# A helical minibinder against a PemK/MazF family toxin

The surface this binder covers joins a largely nonpolar helix face to short stretches of strand and the loops around them. Leucine, isoleucine and valine side chains lie alongside exposed backbone groups and a few charges. It belongs to a type II toxin-antitoxin system PemK/MazF family toxin from Alcaligenaceae, and the 73-residue minibinder meets it mainly with its first two helices.

Target sequence: MSGRGSLVTVAFQGDLGKPRPALIIQSDLLAEMQSVIVCPITSDIRDTAFRVTIEPNPANGLQSLSQVMVDKIATLSRSKIGKTIGQLDSERMRAVERTLLWVVGIA

Starting binder sequence: SKEEREERDLMINLIAFHIQAHRNGPKGEFGKDLFRQYLELLKEKSKESFEFMKELFKDNGLEKLLKVAKEVS

Here is the predicted structure of the unmutated complex.
Amino acid sequence: MSGRGSLVTVAFQGDLGKPRPALIIQSDLLAEMQSVIVCPITSDIRDTAFRVTIEPNPANGLQSLSQVMVDKIATLSRSKIGKTIGQLDSERMRAVERTLLWVVGIA
Amino acid sequence: SKEEREERDLMINLIAFHIQAHRNGPKGEFGKDLFRQYLELLKEKSKESFEFMKELFKDNGLEKLLKVAKEVS
Repeated sequence: MSGRGSLVTVAFQGDLGKPRPALIIQSDLLAEMQSVIVCPITSDIRDTAFRVTIEPNPANGLQSLSQVMVDKIATLSRSKIGKTIGQLDSERMRAVERTLLWVVGIA
Repeated sequence: SKEEREERDLMINLIAFHIQAHRNGPKGEFGKDLFRQYLELLKEKSKESFEFMKELFKDNGLEKLLKVAKEVS
């Protein structure tokens, strides 16, 4: 079962039907909700301020250098979530959380 | 503690709704029903933290979020 910090496949609207990786941000206290907060993940690496770079490893299940797109954070129907890929380590998770605060200008 | 971490995670996620609200504009979706659930849970756990978040939304001009927070109050 996927909780906060899990990497999952997601069927984003507007895709050619290919699932894409995403990071679950949803609080574990609200795991049963039909809506879930996620950040999309891309392997199309860009030098932009609102992304967190993740190196692939066995725990996170990514196959290539990837970036969490914090500025693209979205609330989706749980029905769009597919398989669990892995888990993000706590240090990288804290980086995502810091970047989230930077996007809104609080940090 | 587990309780402190859960409360922190709720507060962080409440801020994430700002990003969706700003990006999607005045008429766009930002996950209002889920946002309300986060607010209700935070208020149940800590009235002090709930009031802090309301003031944060007010101070940052997050009117869509503040309106929902006032409805939860």

All structures and binding outcomes here are computational predictions, and none has been measured. Each trial makes mutations in the current lead, the best binder so far, and is compared with it.

## The contact faces of helices 1 and 2

Trial 1. Here is what D9M with I19V does to the starting binder: it sharply lowers predicted affinity. On helix 1, binder D9 forms a salt bridge with target R4, while binder I19 nestles among target D71, I73, L100, V103 and V104. Methionine removes the charge and valine shortens the nonpolar side chain, so either could be costly. The variant cannot be placed reliably on the target, leaving its contacts unknown.

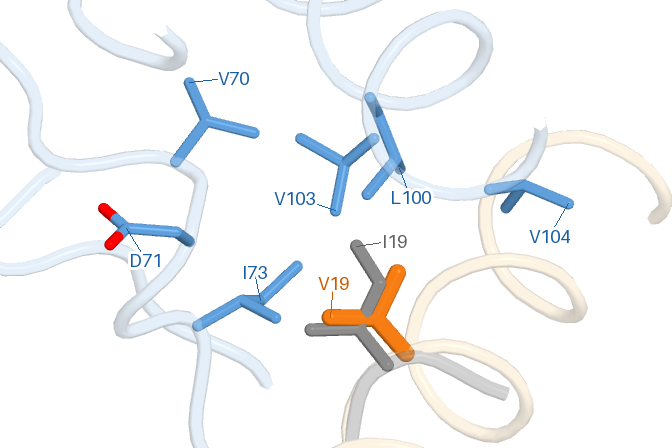
Binder I19V beside target D71, I73, L100, V103 and V104, with the old side chain gray, the new one orange and target residues blue. Each close-up shows one of several predicted models, with close polar atoms joined by dashes; some don't hold up in repeat predictions, and the text doesn't count them.

Trial 2. The L41A and K45Q variant is predicted to bind the target far worse. Both positions are on helix 2, where L41 lies against target loop residues L29 and L30, and K45 also reaches L29. No dependable bound structure emerges for the variant. Trimming leucine to alanine plausibly uncovers this greasy loop, although its effect cannot be separated from that of K45Q.

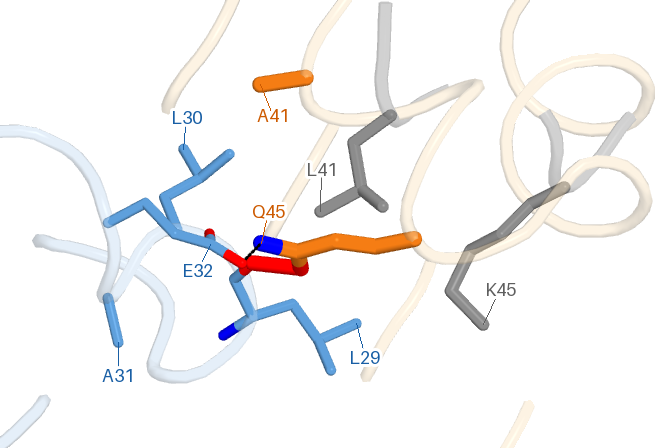
Binder L41A and K45Q beside target L29, L30, A31 and E32.

Trial 3. For I15Q with R23F, the computed call on binding is strongly unfavorable. Binder I15 sits against target L100, L101, V104 and I106, and binder R23 hydrogen bonds to the backbone of target D71 and I73. The variant's placement is uncertain, but both mutations look chemically mismatched: glutamine brings an amide to a nonpolar patch, and phenylalanine cannot replace arginine's hydrogen bonds. The starting design remains the current lead.

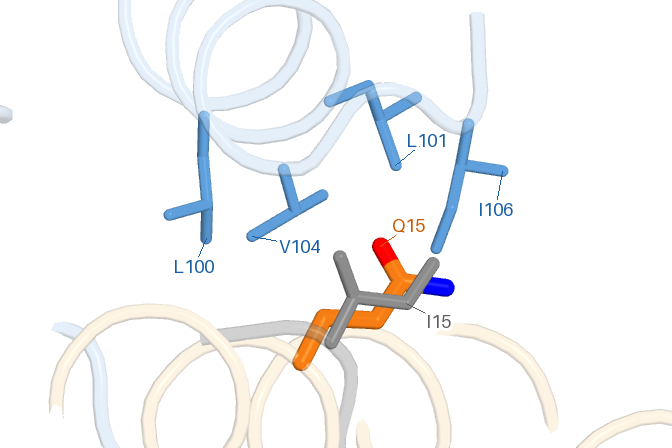
Binder I15Q beside target L100, L101, V104 and I106.

## The end of the target helix

Trial 4. In silico, H18M with H22K should greatly raise affinity for the target. On helix 1, M18 keeps the contact that histidine makes with target V104, now through a nonpolar side chain. Binder H22 has no consistent partner, whereas K22 hydrogen bonds to the backbone of target V104. Carbonyls near a helix end are often free to accept such a bond, which may suit a long, positively charged donor. Either mutation could supply the gain, and both are carried forward in the current lead.

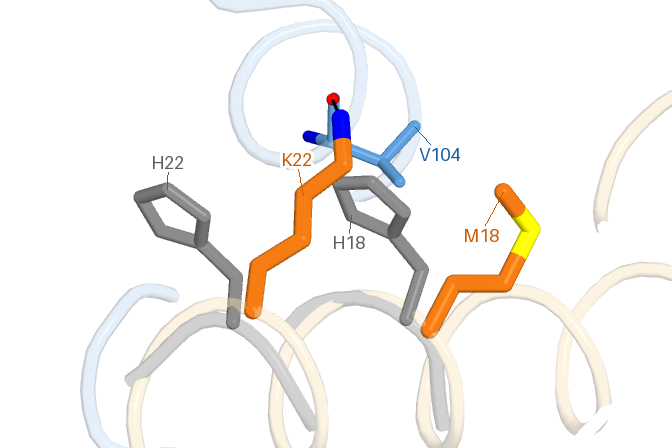
Binder H18M and H22K beside target V104.

## Target R4 and the loop around Q26

Trial 5. Scoring of D9M with Y38L places its predicted binding below the current lead. Binder M9 still touches target R4 but forms no salt bridge. On helix 2, Y38 hydrogen bonds to target Q26 and the S27 backbone and rests on L30 and I37; leucine keeps only the L30 contact. The lost polar interactions may explain the decline, though the share of each position is unresolved.

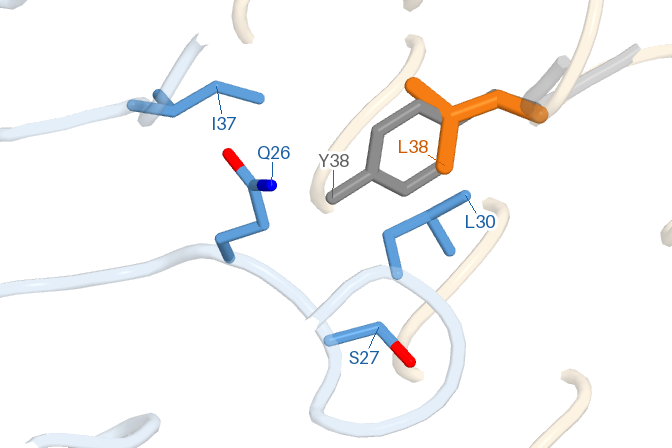
Binder Y38L beside target Q26, S27, L30 and I37.

Trial 6. Here is the modelled effect of D9E with N13I: it lowers affinity. Binder E9 preserves the salt bridge with target R4. Binder N13, a turn further along helix 1, hydrogen bonds to target R4 and the I25 backbone, while isoleucine merely leans against target Q26 and S27. Losing the amide seems the likelier cause, since a hydrocarbon cannot satisfy the loop's polar groups.

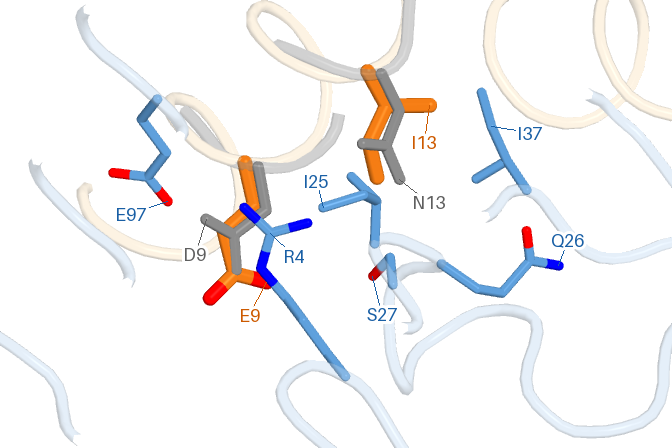
Binder N13I and D9E beside target R4, I25, Q26, S27, I37 and E97.

Trial 7. The D9M and N13A variant is expected to bind the target far worse. Methionine again lies along target R4 without pairing with its charge. Alanine gives up the hydrogen bonds of binder N13 and only grazes target I37. Together they remove neighboring polar links and probably leave a gap beside the loop.

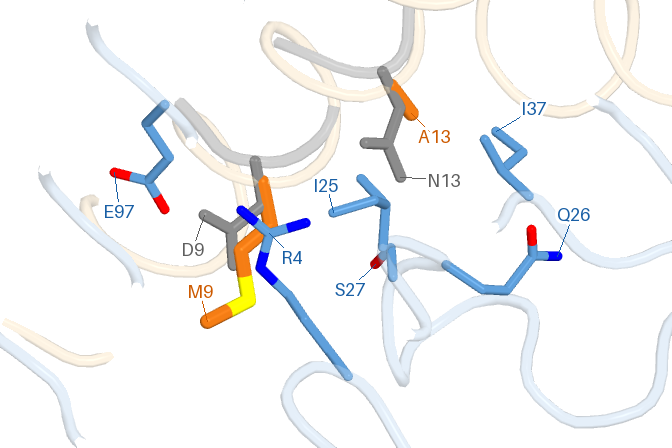
Binder N13A and D9M beside target R4, I25, Q26, S27, I37 and E97.

Trial 8. Evaluated for binding, N13E with K45I draws a strongly unfavorable prediction. Binder E13 gains a salt bridge with target R4 and hydrogen bonds to S27, but the bond to the target I25 backbone goes, and binder Y38 loses its hold on S27. Binder K45 only brushes target L29, and I45 finds no regular partner. The contacts do not readily explain so large a drop; the cost of partly burying a charge at position 13 is one possibility.

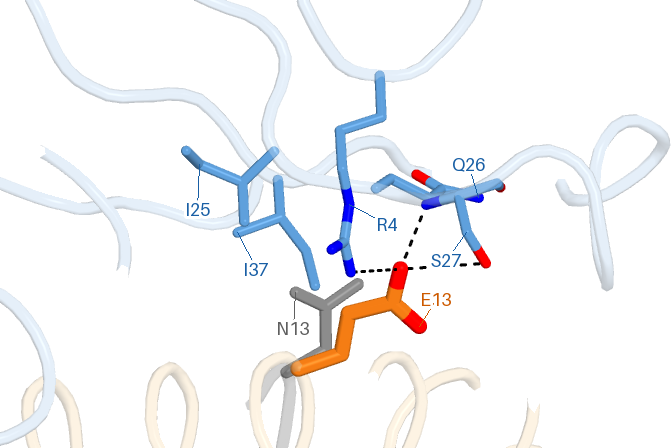
Binder N13E beside target R4, I25, Q26, S27 and I37.

## The leucine loop and adjoining strands

Trial 9. In silico, L10R with Q37I should greatly lower affinity for the target. Binder L10 on helix 1 covers target L29, and binder Q37 on helix 2 lies along target L30 and M33. The variant has no trustworthy bound arrangement. Arginine may be poorly suited to a leucine neighbor, and branched isoleucine may not reproduce glutamine's reach.

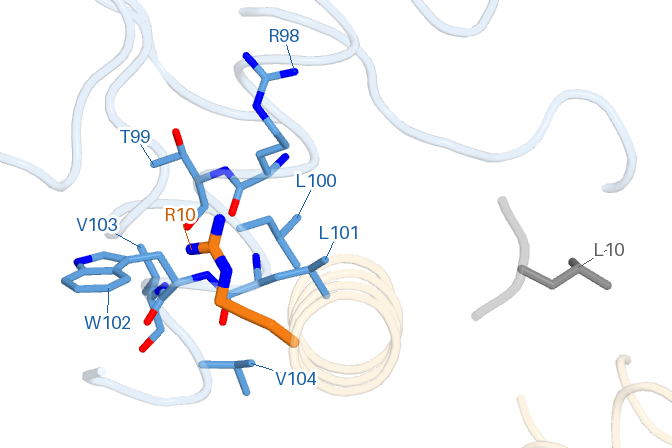
Binder L10R, with the variant superimposed on the earlier design's pose and target residues R98 to V104 drawn.

Trial 10. Scoring of L10I with A16Y puts predicted binding about level with the current lead. Binder I10 only skims target S27 and L29, loosening the contact that leucine makes. In the middle of helix 1, A16 touches target I73, while tyrosine extends to I37, A74 and T75 as well and hydrogen bonds to the T75 backbone. Binder I19 and Q20 both lose contact with target I73, so gains and losses may cancel. Neither mutation is kept.

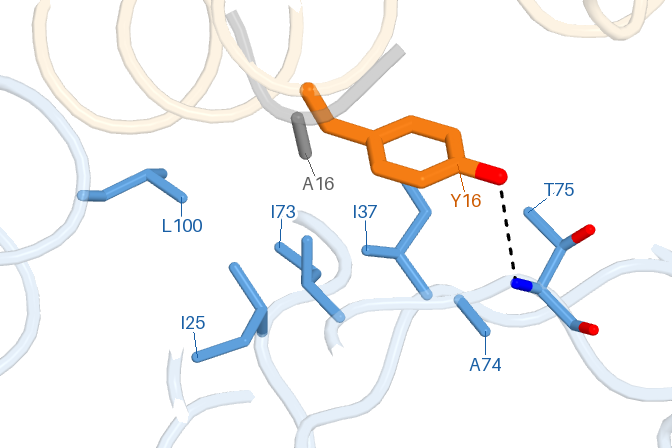
Binder A16Y beside target I25, I37, I73, A74, T75 and L100.

Trial 11. Here is what L10V with L34V does to this binder: it lowers computed affinity. Binder V10 scarcely reaches target L29, which L10 covers. On helix 2, L34 spans target Q26, M33, S35 and I37, but valine retains only M33. Both side chains become shorter, and valine is also less comfortable in a helix, so poorer packing is a reasonable inference.

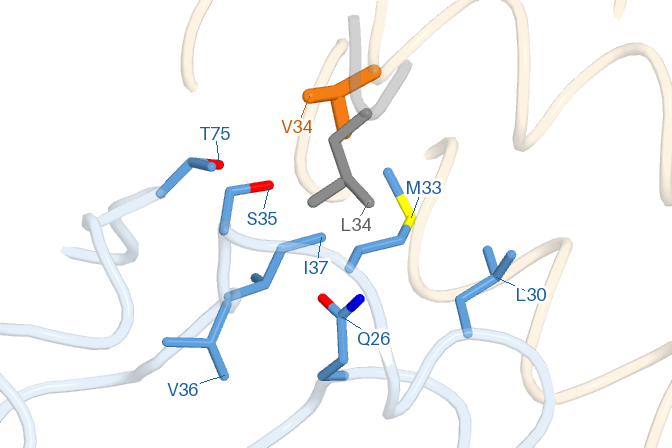
Binder L34V beside target Q26, L30, M33, S35 and I37.

## The strand at T75 and the target helix

Trial 12. The Q20N and F30Y variant is predicted to bind the target far worse. On helix 1, Q20 lies against target I73 and A74 and hydrogen bonds to both the backbone and side chain of T75. Asparagine, one methylene shorter, makes only faint contact with them. Binder loop position 30 grazes target T75 with either ring, which suggests that the amide's lost reach is the main problem.

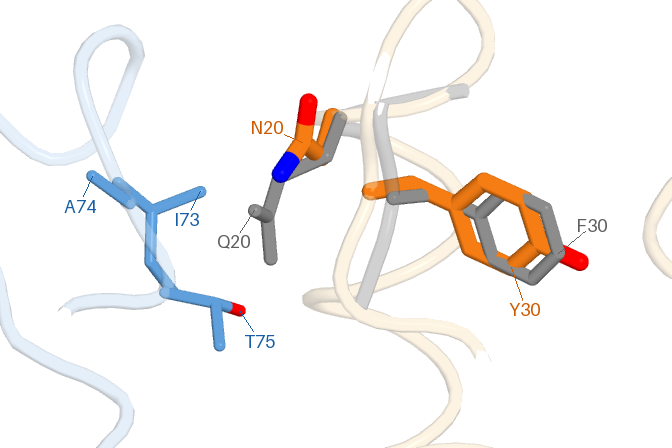
Binder Q20N and F30Y beside target I73, A74 and T75.

Trial 13. For I12W with Q20R, the modelled verdict on binding is strongly unfavorable. On helix 1, I12 rests against target E97, and Q20 supplies the hydrogen bonds to target T75. Both replacements are larger and could crowd the interface, but the variant's position on the target is too uncertain to confirm this.

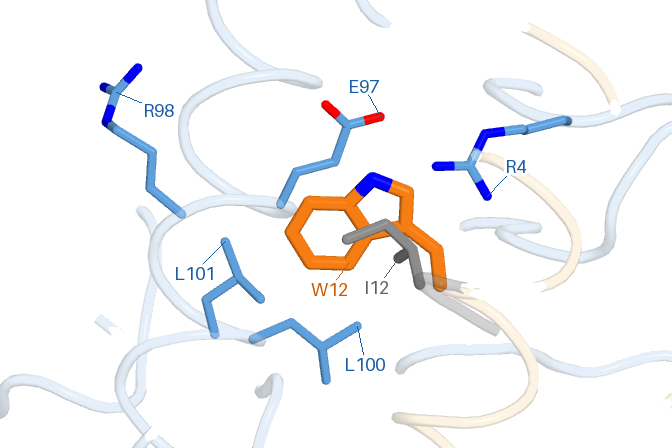
Binder I12W beside target R4, E97, R98, L100 and L101.

Trial 14. In silico, F17M with K22Y should sharply lower affinity for the target. Binder M17 keeps phenylalanine's contact with target I37. Binder Y22 loses lysine's hydrogen bond to the target V104 backbone and finds no lasting replacement, while binder M18 also slips off V104. This points toward the end of the target helix as important, although F17M may contribute. The current lead still carries only H18M and H22K.

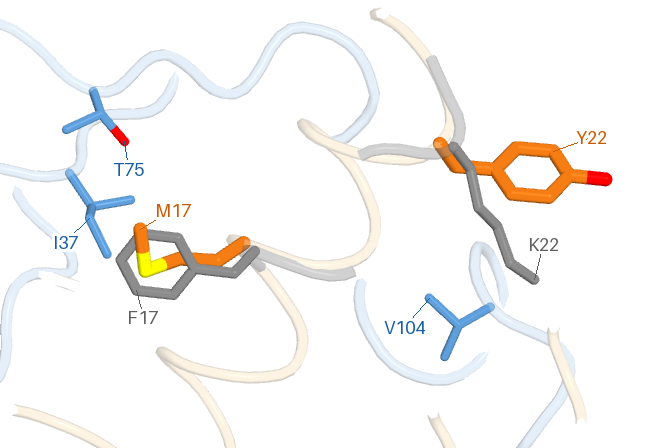
Binder F17M and K22Y beside target I37, T75 and V104.

## Around target L30 and I37

Trial 15. Scoring of D9E with Y38V places predicted binding above the current lead. Binder E9 keeps the salt bridge with target R4 and, unlike D9, is not close to the negative charge of target E97. Binder V38 retains contact with target L30 but gives up tyrosine's hydrogen bonds to Q26 and S27. Binder N13 exchanges its bond to target R4 for one to the S27 backbone, and binder L34 gains contact with target L30.

Similar shifts accompany the decline in trial 5, so they are unlikely to explain the gain alone. Less repulsion with an intact salt bridge may help, as may the fit of valine, but neither is isolated. Both mutations join the current lead.

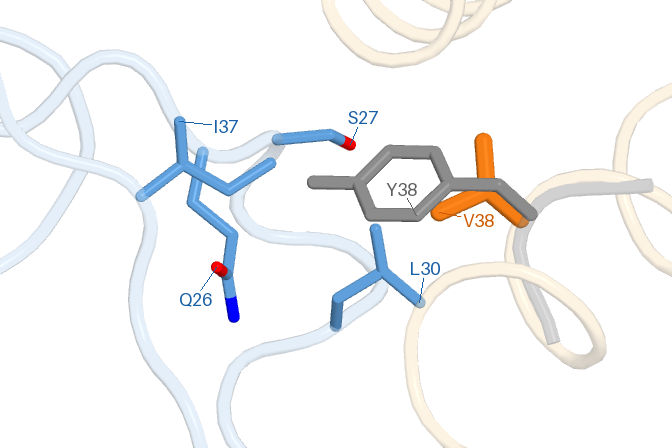
Binder Y38V beside target Q26, S27, L30 and I37.

Trial 16. Here is the predicted effect of N13A with V38L: it greatly lowers affinity. Binder N13 now hydrogen bonds to the backbone of target I25 and S27, and alanine leaves only a glancing contact with I37. Binder L38 touches target L30 as valine does, though binder Q37 loses that contact. The missing amide is the likelier cause, in keeping with the other replacements at position 13.

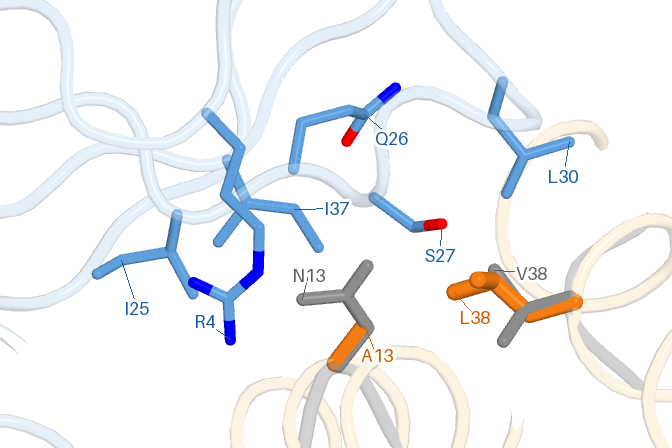
Binder N13A and V38L beside target R4, I25, Q26, S27, L30 and I37.

Trial 17. The F17L and I19F variant is expected to bind the target about as well as the current lead. Binder L17 preserves the contact with target I37. Binder F19 keeps target I73, V103 and V104 and trades L100 for D71. Elsewhere, binder L41 gains target L29, while binder M18, R23 and L34 each lose some contact. The nonpolar surface appears to accommodate this pair without net benefit, and neither mutation is kept.

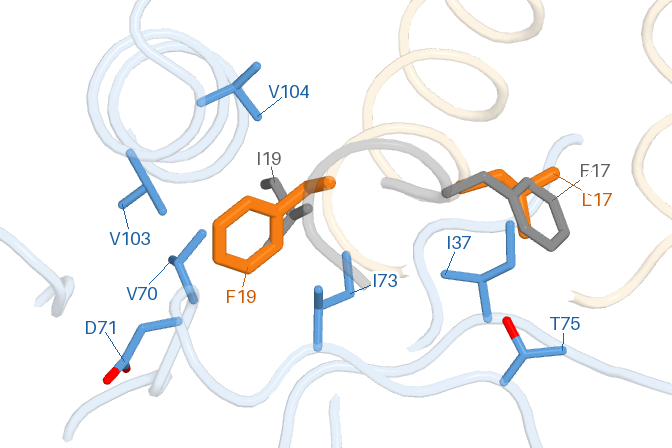
Binder I19F and F17L beside target I37, D71, I73, V103 and V104.

## The interface as a whole

The best design of the series is the trial 15 variant, which carries D9E, H18M, H22K and Y38V. It is predicted to bind far better than the start, and its interface is modelled with confidence.

Final binder sequence: SKEEREERELMINLIAFMIQAKRNGPKGEFGKDLFRQVLELLKEKSKESFEFMKELFKDNGLEKLLKVAKEVS

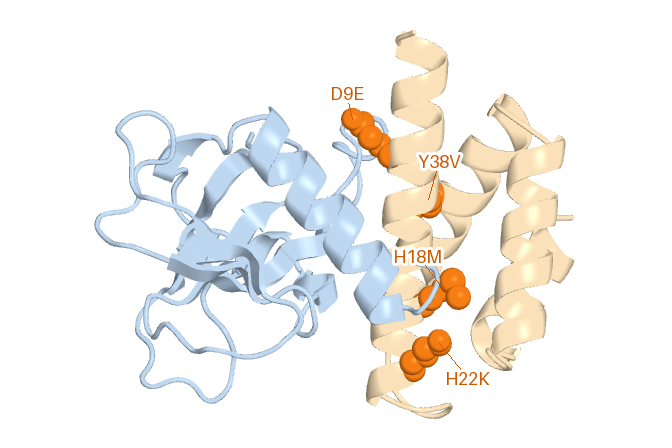
The final complex, with the target pale blue, the binder pale orange and the side chains that differ from the start as orange spheres.

Because the mutations come in pairs, preferences at single positions remain inferences. The predictions favor a nonpolar center, with binder I15, M18 and I19 covering the target helix around L100 to V104, and position 17 against target I37. Leucine at binder positions 10, 34 and 41 covers the target loop from L29 to M33. There is some latitude in shape: Y16 paired with I10, and L17 paired with F19, are about neutral, and the small V38 is favored alongside E9.

Around that center, the predictions favor polar side chains that reach the target backbone: binder N13 to I25 and S27, Q20 to T75, K22 to V104, and R23 to D71 and I73. They also favor an acid at binder position 9 to pair with target R4. They argue against replacing binder N13, shortening or enlarging Q20, putting aromatic rings at 22 or 23, and shrinking the main leucines and isoleucines or making them polar.